The target was a type II toxin-antitoxin system RelE/ParE family toxin from Robertmurraya, possibly a single domain of it, with the sequence: MEKILKQTEKKNKHLYSELIKKRQEIVNDPLIGTKLKGDLKEFRSLDFKFKGHELRICYAYYQEDNHVVFLYAGTRENFYDEVKRYVNR

The starting binder was a 114-residue nanobody (VHH) with the sequence: DVQLQESGGGLVQAGGSLRLSCAASGSISSLISMGWWRQAPGKEREFVARIVLRRFTRLADSVKGRFTISIDSAENTLALQMNRLKPEDTAVYYCFASNFGSYWGQGTQVTVSS

The two are predicted to dock like this:
């Protein structure tokens, strides 16, 4: 996720600001995102709209020590394929 | 089911080092997270370290700077390098892993004498 944030900061300050806000919302309430299904069920996604586009943040939450790992942010299109590619690296 | 087997525990003087290993049945690359927890007598089990997707690491504040978690792909093992050990590090150390289920090892005793 940090690579995507760095690229977005350079290209679109408003999108960057929204991504930072959503990241903080997840940190404050890690259960806000919906659990994914199938082979991605250890992960959650938080869906939101920004300027007419549907975006998703994928993360993992480990409740035992309140640990959030941010994996991916992007558009709804190709989201599952991109997350699977990321997991299988 | 994934089976986990710890090794490397033992008795060590304060200030010394130990390296714990955890072998998994099957490829470690199929596991989403792995880590180490410990339990001292009369205390609750506590988090020590986690590695997620073989790359995102977290250490408990009490061991930060002294312990390192890593994966050895060639040996298909999770490792915990423990340096500058203190008597309060004395505990049974458990390997933990998850993908679609949770798996625990049997534990290995680490005893740090003063």
């Amino acid at each position: 996720m940090e690579k995507i944030l760095k690229q977005t900061e350079k290209k679109n300050k408003h999108l960057y600001s929204e991504l930072i806000k959503k990241r903080q919302e997840i940190v404050n309430d890690p259960l806000i995102g919906t659990k994914l299904k199938g082979d991605l069920k250890e992960f959650r996604s938080l869906d939101f709209k920004f300027k007419g586009h549907e975006l998703r943040i994928c993360y993992a939450y480990y409740q035992e020590d309140n640990h959030v790992v941010f994996l991916y942010a992007g558009t709804r299109e190709n989201f599952y394929d991109e997350v699977k590619r990321y997991v299988n690296r | 089911d994934v089976q986990l087997q710890e090794s490397g525990g033992g008795l060590v003087q304060a200030g010394g080092s130990l390296r714990l290993s955890c072998a998994a049945s099957g490829s470690i690359s199929s596991l989403i997270s792995m880590g180490w927890w410990r339990q001292a007598p009369g205390k609750e089990r506590e988090f020590v370290a986690r590695i997620v997707l073989r790359r995102f690491t977290r250490l408990a504040d009490s061991v930060k700077g002294r312990f390192t978690i890593s994966i050895d792909s060639a040996e298909n093992t999770l490792a915990l390098q423990m340096n500058r050990l203190k008597p309060e590090d004395t505990a049974v150390y458990y390997c933990f892993a998850s993908n679609f289920g949770s798996y625990w090892g049997q534990g290995t005793q680490v005893t740090v004498s003063s």

The site comprised target strand residues Y62, H67, V68, V69 and L71, helix residues Y86, V87 and N88, and loop residues D39, K41, E42, F43, E64, D65 and R89. The nanobody's CDR2 initially lay across the strands and reached the helix. CDR1 met target E42, F43 and Y62, CDR3 met target D39, K41 and E42, and framework residues W37 and F47 rested against target E64 and D65, respectively.

All structures and outcomes described here were computational predictions, and none came from experiment. Numbering is sequential along each chain rather than by an antibody scheme, and residues belong to the binder unless assigned to the target. Each design was made from, and compared with, the best design up to that point, termed the template.

## Design 1: R58F

R58F, in CDR2, was predicted to be highly deleterious. R58 had formed a salt bridge with target D65, hydrogen-bonded to its backbone and lain against target H67. The mutant could not be placed reliably on the target, plausibly because phenylalanine supplied neither the charge nor the hydrogen-bond donors of arginine.

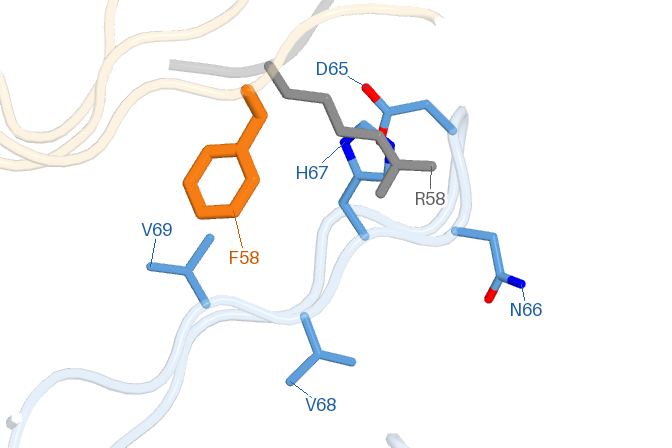
R58F beside target D65, H67 and V69, with the old side chain in gray, the new one in orange and target residues in blue. Here and below, any dashes link polar atoms that lie close in one sampled model; the text counts only contacts that most of the models share.

## Design 2: S29L/R58F/F100G

With S29L/R58F/F100G, predicted binding was stronger. F58 gave up the arginine's bonds to target D65 and lay against target H67 and V69, a reasonable setting for an aromatic ring. Target H67 also gained contact with F47 and lost its hydrogen bond to R50. In CDR3, the contacts of F100 with target D39 and K41 disappeared, while the backbones of N99 and G100 hydrogen-bonded to target E42. Position 29, in CDR1, made no persistent contact before or after.

Glycine may have let CDR3 turn its backbone toward the carboxylate. Since R58F alone had been unfavorable, its effect apparently depended on context, but the contributions of S29L and F100G were not separated. This design became the template.

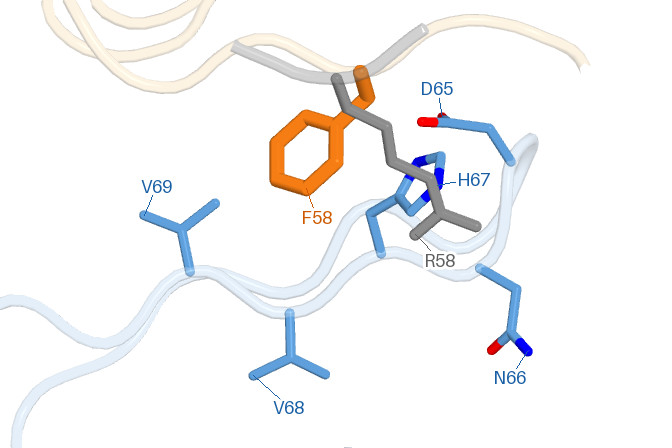
R58F in design 2, with target D65, H67 and V69.

## Design 3: S33R

The CDR1 mutation S33R was predicted to be severely damaging. S33 had sat against target Y62, and no dependable binding mode emerged with arginine. Although acidic target residues lay nearby, the space beside the tyrosine was probably too tight for so long a side chain.

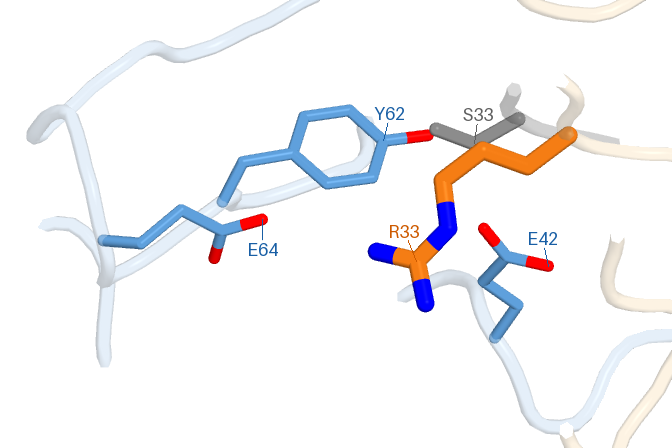
S33R with target E42, Y62 and E64.

## Design 4: R50M

R50M, in CDR2, made predicted binding much weaker. R50 had rested on target Y62 and formed a salt bridge with target D65, and the mutant's position on the target was uncertain. Methionine offers a long nonpolar chain without the charge, which suggested that the salt bridge was important.

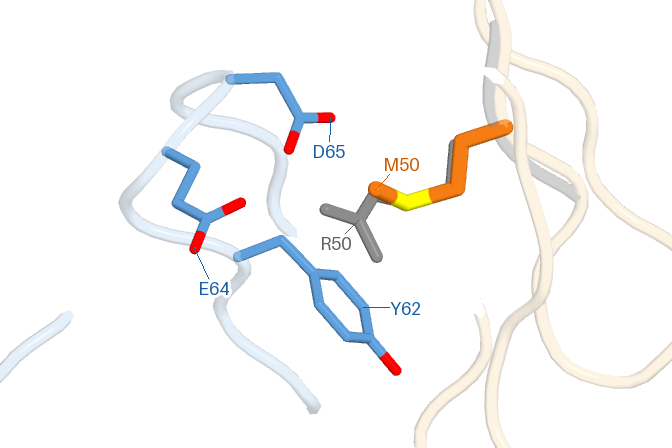
R50M superimposed on the template's pose, with target Y62, E64 and D65.

## Design 5: I32M/L53D/F58H

Together, I32M/L53D/F58H were predicted to be very harmful. In the template, I32 of CDR1 had contacted target E42 and F43, L53 of CDR2 target L71 and V87, and F58 target H67 and V69. No convincing complex was obtained. Placing aspartate against a hydrophobic patch was a likely cost, although that mutation was not examined alone.

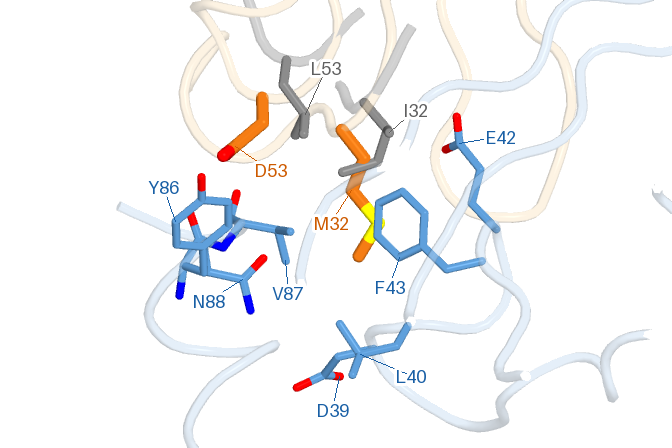
I32M and L53D with target E42, F43, Y86 and V87.

## Design 6: R55Q/F56P/G100N

R55Q/F56P/G100N gave far weaker predicted binding. In CDR2, R55 had hydrogen-bonded to the backbone of target Y86 and F56 had lain on target V69, while the G100 backbone in CDR3 had bonded to target E42. The new contacts could not be assigned with confidence. Proline might have distorted CDR2, but either of the other mutations could also have contributed.

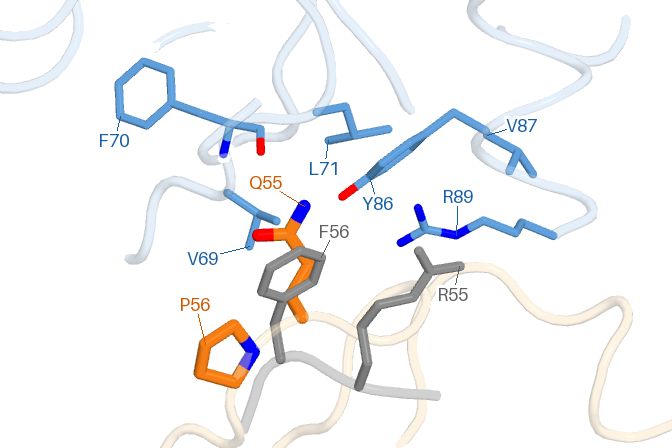
R55Q and F56P superimposed on the template's pose, with target V69, L71, Y86 and R89.

## Design 7: N99K

N99K, in CDR3, was predicted to be neutral. The N99 backbone had hydrogen-bonded to target E42, whereas K99 only grazed that residue, and the bond from G100 was lost too. Elsewhere, R55 gained contact with target Y86. These changes may have offset each other, or the backbone bonds may have contributed little. The mutation was not carried forward.

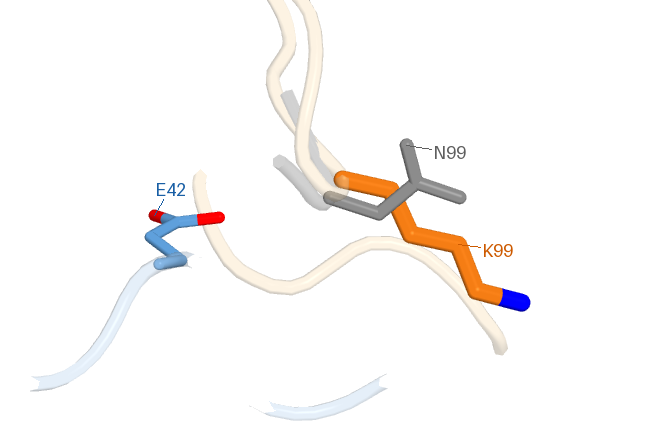
N99K beside target E42.

## Design 8: F58H

F58H was predicted to be deleterious. H58 stayed against target H67 and hydrogen-bonded to it, but no longer reached target V69. F47 lost contact with target H67, L53 exchanged target L71 for target F43, and R54 and R55 made new contacts with target Y86. The smaller, more polar ring seemed a poor substitute for phenylalanine's nonpolar surface, despite these gains.

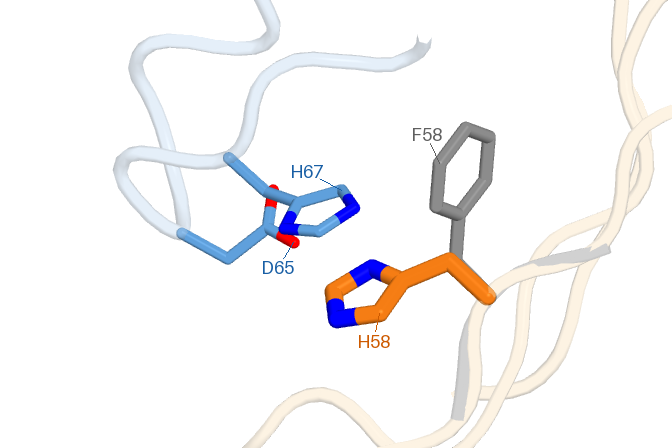
F58H with target D65 and H67, the template binder superimposed on the new pose.

## Design 9: S33N/F58H/S98A

For S33N/F58H/S98A, predicted binding was weaker. N33 kept the contact with target Y62. H58 touched target H67 and hydrogen-bonded to target D65 but left target V69, and F47 again parted from target H67. In CDR3, S98A removed the hydroxyl that had bonded to target E42. Because F58H was unfavorable alone, any additional cost of the other mutations remained unclear.

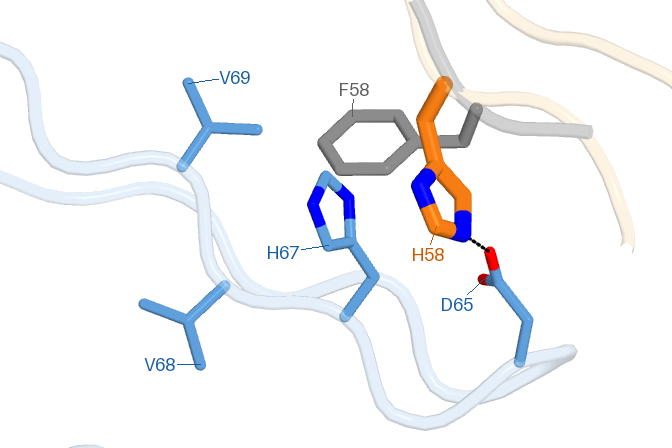
F58H in design 9, with target D65, H67 and V69.

## Design 10: V52I/L53W/G100L

The combination V52I/L53W/G100L was predicted to be highly damaging. V52 of CDR2 had fitted against target Y62 and V69, and L53 against target L71 and V87, while the G100 backbone had bonded to target E42. The mutant had no well-defined bound position. Each mutation added bulk, so crowding was plausible, though it could not be traced to one site.

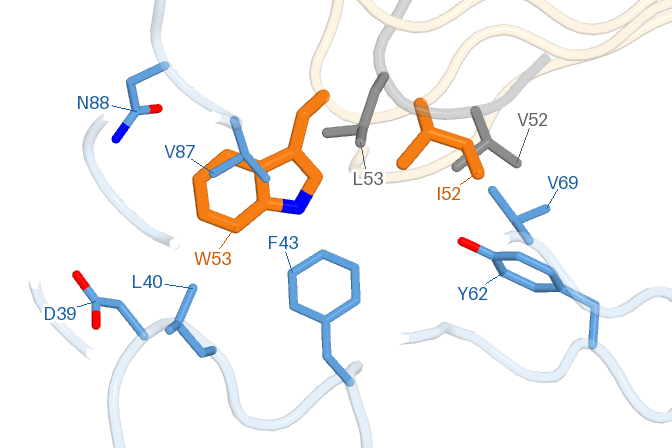
L53W and V52I with target F43, Y62, V69 and V87.

## Design 11: R55S

R55S left predicted binding much weaker. R55 had hydrogen-bonded to the backbone of target Y86 while lying near the positive charge of target R89. Serine would have relieved any repulsion, yet no reliable complex resulted. The arginine's reach to the helix backbone therefore appeared to outweigh the cost of neighboring like charges.

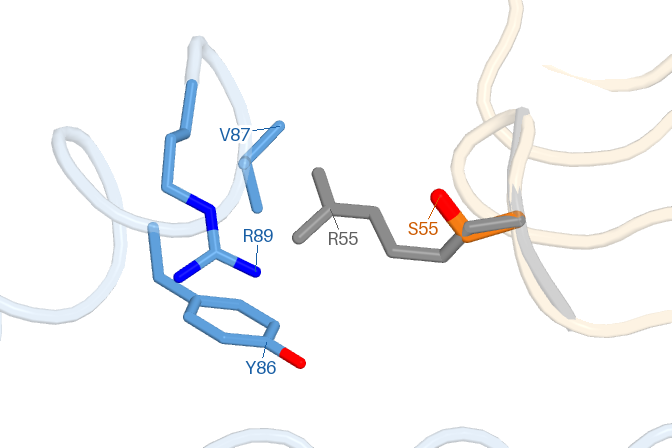
R55S superimposed on the template's pose, with target Y86, V87 and R89.

## Design 12: S33N/F58H/G100F

S33N/F58H/G100F was predicted to be harmful. N33 remained on target Y62, and H58 contacted target H67 and hydrogen-bonded to target D65 without reaching target V69. The restored F100 recovered its contacts with target D39 and K41, but the backbones at 99 and 100 released target E42. R55 gained contact with target Y86. The presence of F58H prevented a separate judgment of the reversion at 100.

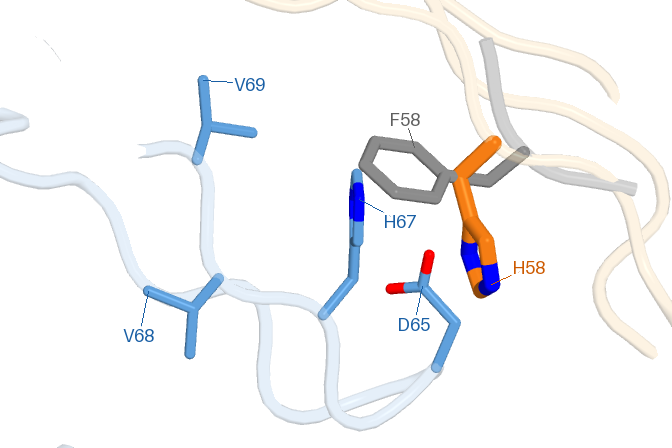
F58H in design 12, with target D65, H67 and V69.

## Design 13: S33A/F58L/N99F

After S33A/F58L/N99F, predicted binding was far weaker. S33 had touched target Y62, F58 had covered target H67 and V69, and the N99 backbone had bonded to target E42. The modelled complex was too uncertain to show what replaced these contacts. Loss of the ring at 58 was one possible cause among the three mutations.

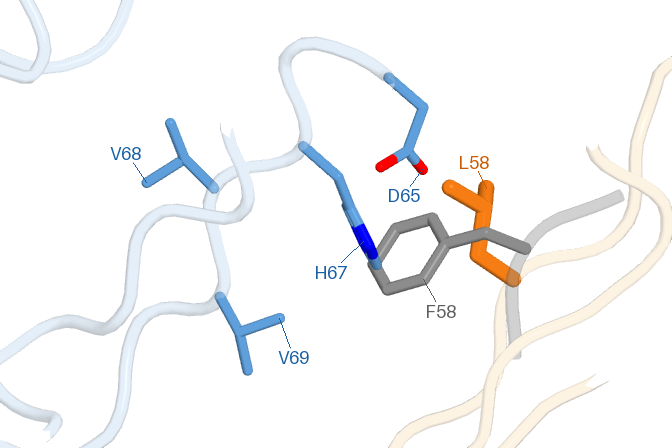
F58L with target D65, H67 and V69.

## Design 14: S33Y

S33Y was predicted to be strongly deleterious. With tyrosine replacing the serine that had abutted target Y62, the nanobody found no consistent placement. Arginine and tyrosine differ in chemistry but are both large, so their similar outcomes pointed to a size limit at position 33.

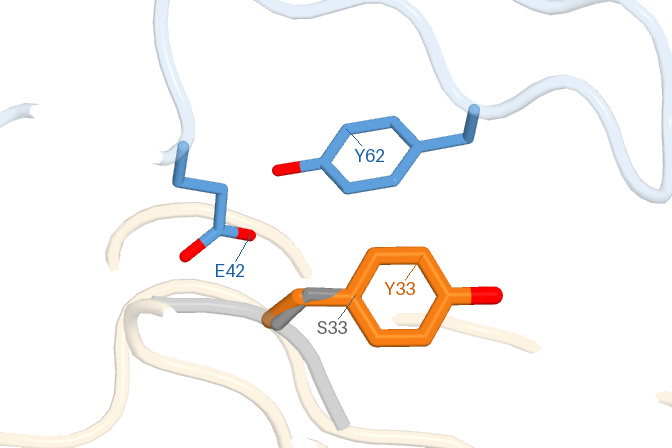
S33Y with target E42 and Y62.

## Design 15: S33D/F56N/F58I

The mutations S33D/F56N/F58I were predicted to be severely harmful. They put a charge where S33 had met target Y62, a polar amide where F56 had met target V69, and a branched chain where F58 had spanned target H67 and V69. No trustworthy structure was available to distinguish their effects. Repulsion from nearby acidic target residues and loss of nonpolar contact were both possible.

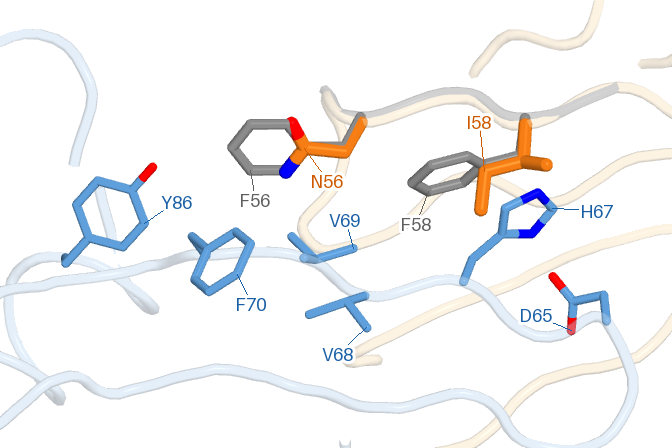
F58I and F56N superimposed on the template's pose, with target H67, V69 and Y86.

## Design 16: F56I

F56I was predicted to be advantageous. Like phenylalanine, I56 lay against target V69, and the adjacent R55 gained contact with target Y86. A compact aliphatic side chain may have suited the valine while letting CDR2 settle against the helix. However, the same R55 contact had appeared in designs that did not improve, so the contacts did not fully explain the gain. This design became the template.

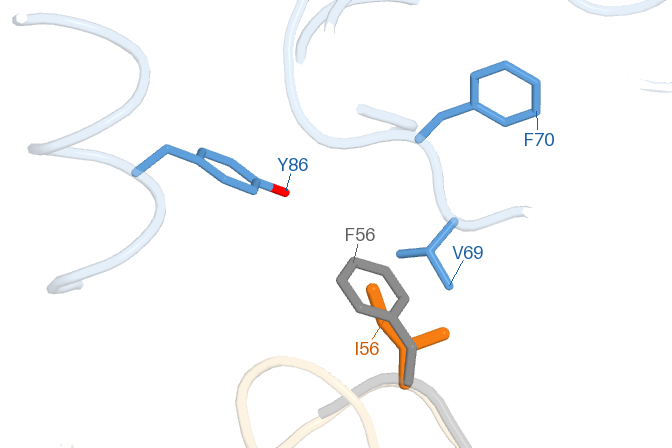
F56I with target V69, F70 and Y86.

## Design 17: I28V/T57I/S102E

I28V/T57I/S102E was predicted to be tolerated, with essentially no change from the template. These positions, in CDR1, CDR2 and CDR3 respectively, had no lasting contact with the target before or after, which probably explained the result. R54 lost its hydrogen bond to the backbone of target V87 without evident cost. The mutations were not retained.

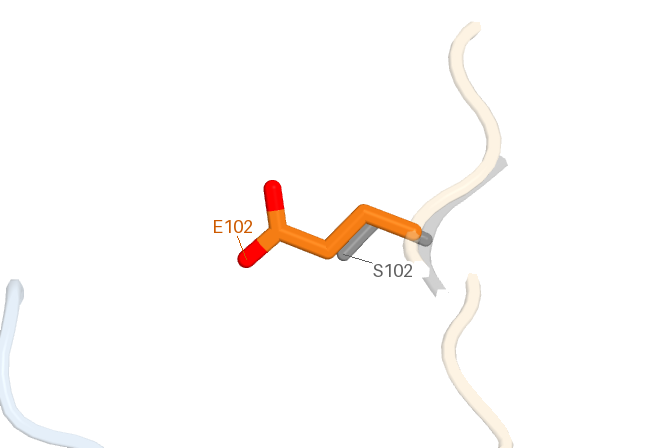
S102E, with no target residue near enough to be drawn.

## Design 18: F58V

With F58V, predicted binding was weaker. V58 kept contact with target H67 but not target V69, and the N99 backbone lost its bond to target E42. R55 was no longer close to target R89. Valine was presumably too short to span the strand surface that phenylalanine had covered.

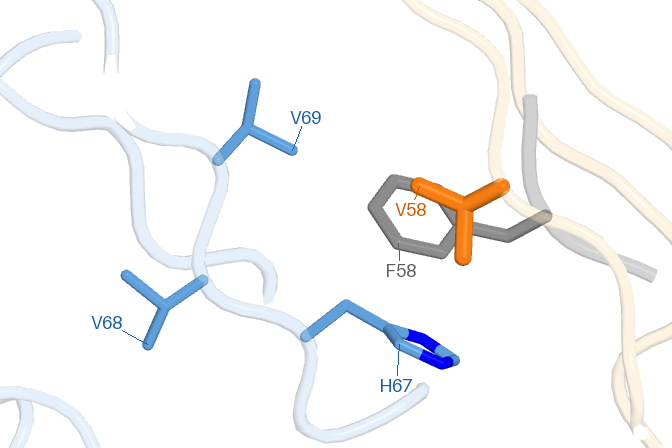
F58V with target H67, V68 and V69.

## Design 19: L53V/F58M/S98G

L53V/F58M/S98G was predicted to be damaging. V53 held target L71 and V87 but lost target Y86, whereas M58 preserved contact with target H67 and V69. G98 lacked the serine's hydrogen bond and only brushed target E42, and the N99 backbone bond to that residue also disappeared. I56 gained contact with target L71. The losses at the helix and the glutamate may both have mattered, but no mutation was tested separately, and the template stood.

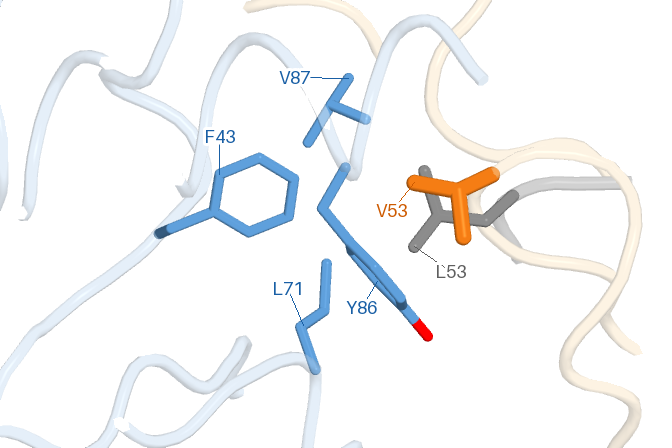
L53V with target F43, L71, Y86 and V87.

## Final design and target preferences

The best design overall was design 16, with the sequence: DVQLQESGGGLVQAGGSLRLSCAASGSILSLISMGWWRQAPGKEREFVARIVLRRITFLADSVKGRFTISIDSAENTLALQMNRLKPEDTAVYYCFASNGGSYWGQGTQVTVSS

It carried S29L/F56I/R58F/F100G relative to the starting nanobody. Its predicted binding was much stronger than at the start, and its interface was modelled with moderate confidence.

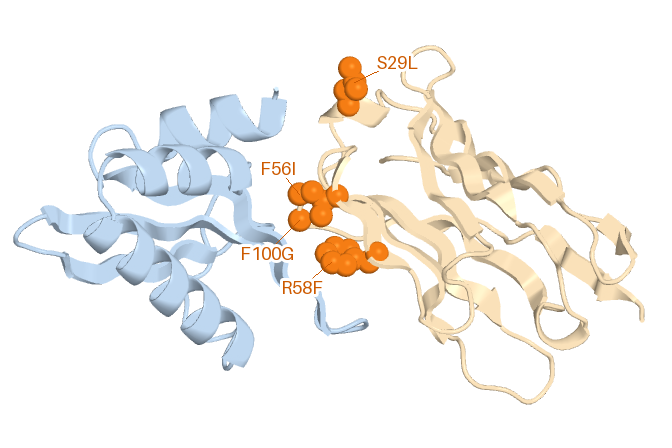
The whole final complex, with the target in pale blue, the binder in pale orange and side chains that differ from the start as orange spheres.

The predictions favored a nonpolar CDR2 surface over the target's strands and helix, with V52 on target Y62 and V69, L53 on target L71, Y86 and V87, and I56 and F58 sharing target V69. Isoleucine was preferred to phenylalanine at 56. At 58, phenylalanine spanning target H67 and V69 was preferred to histidine or valine in the S29L/F100G background, although it was strongly disfavored as a lone replacement for arginine.

Around this center, the predictions favored arginine at 50 for the salt bridge to target D65, arginine at 55 for its reach to target Y86, and a small residue, serine, at 33 against target Y62. The best design also engaged target E42 through S98 and the backbones of N99 and G100, though those backbone bonds appeared dispensable in the N99K mutant. I32, W37, F47 and R54 completed the interface but were never varied alone, and positions 28, 57, 99 and 102 accepted some change.

On these predictions, the changes to avoid were bulk at 33, removal of the arginine at 50 or 55, and a shorter or more polar replacement for F58. Evidence from combined mutations also argued, less directly, against charged or very large residues at 53 and against proline or a polar side chain at 56.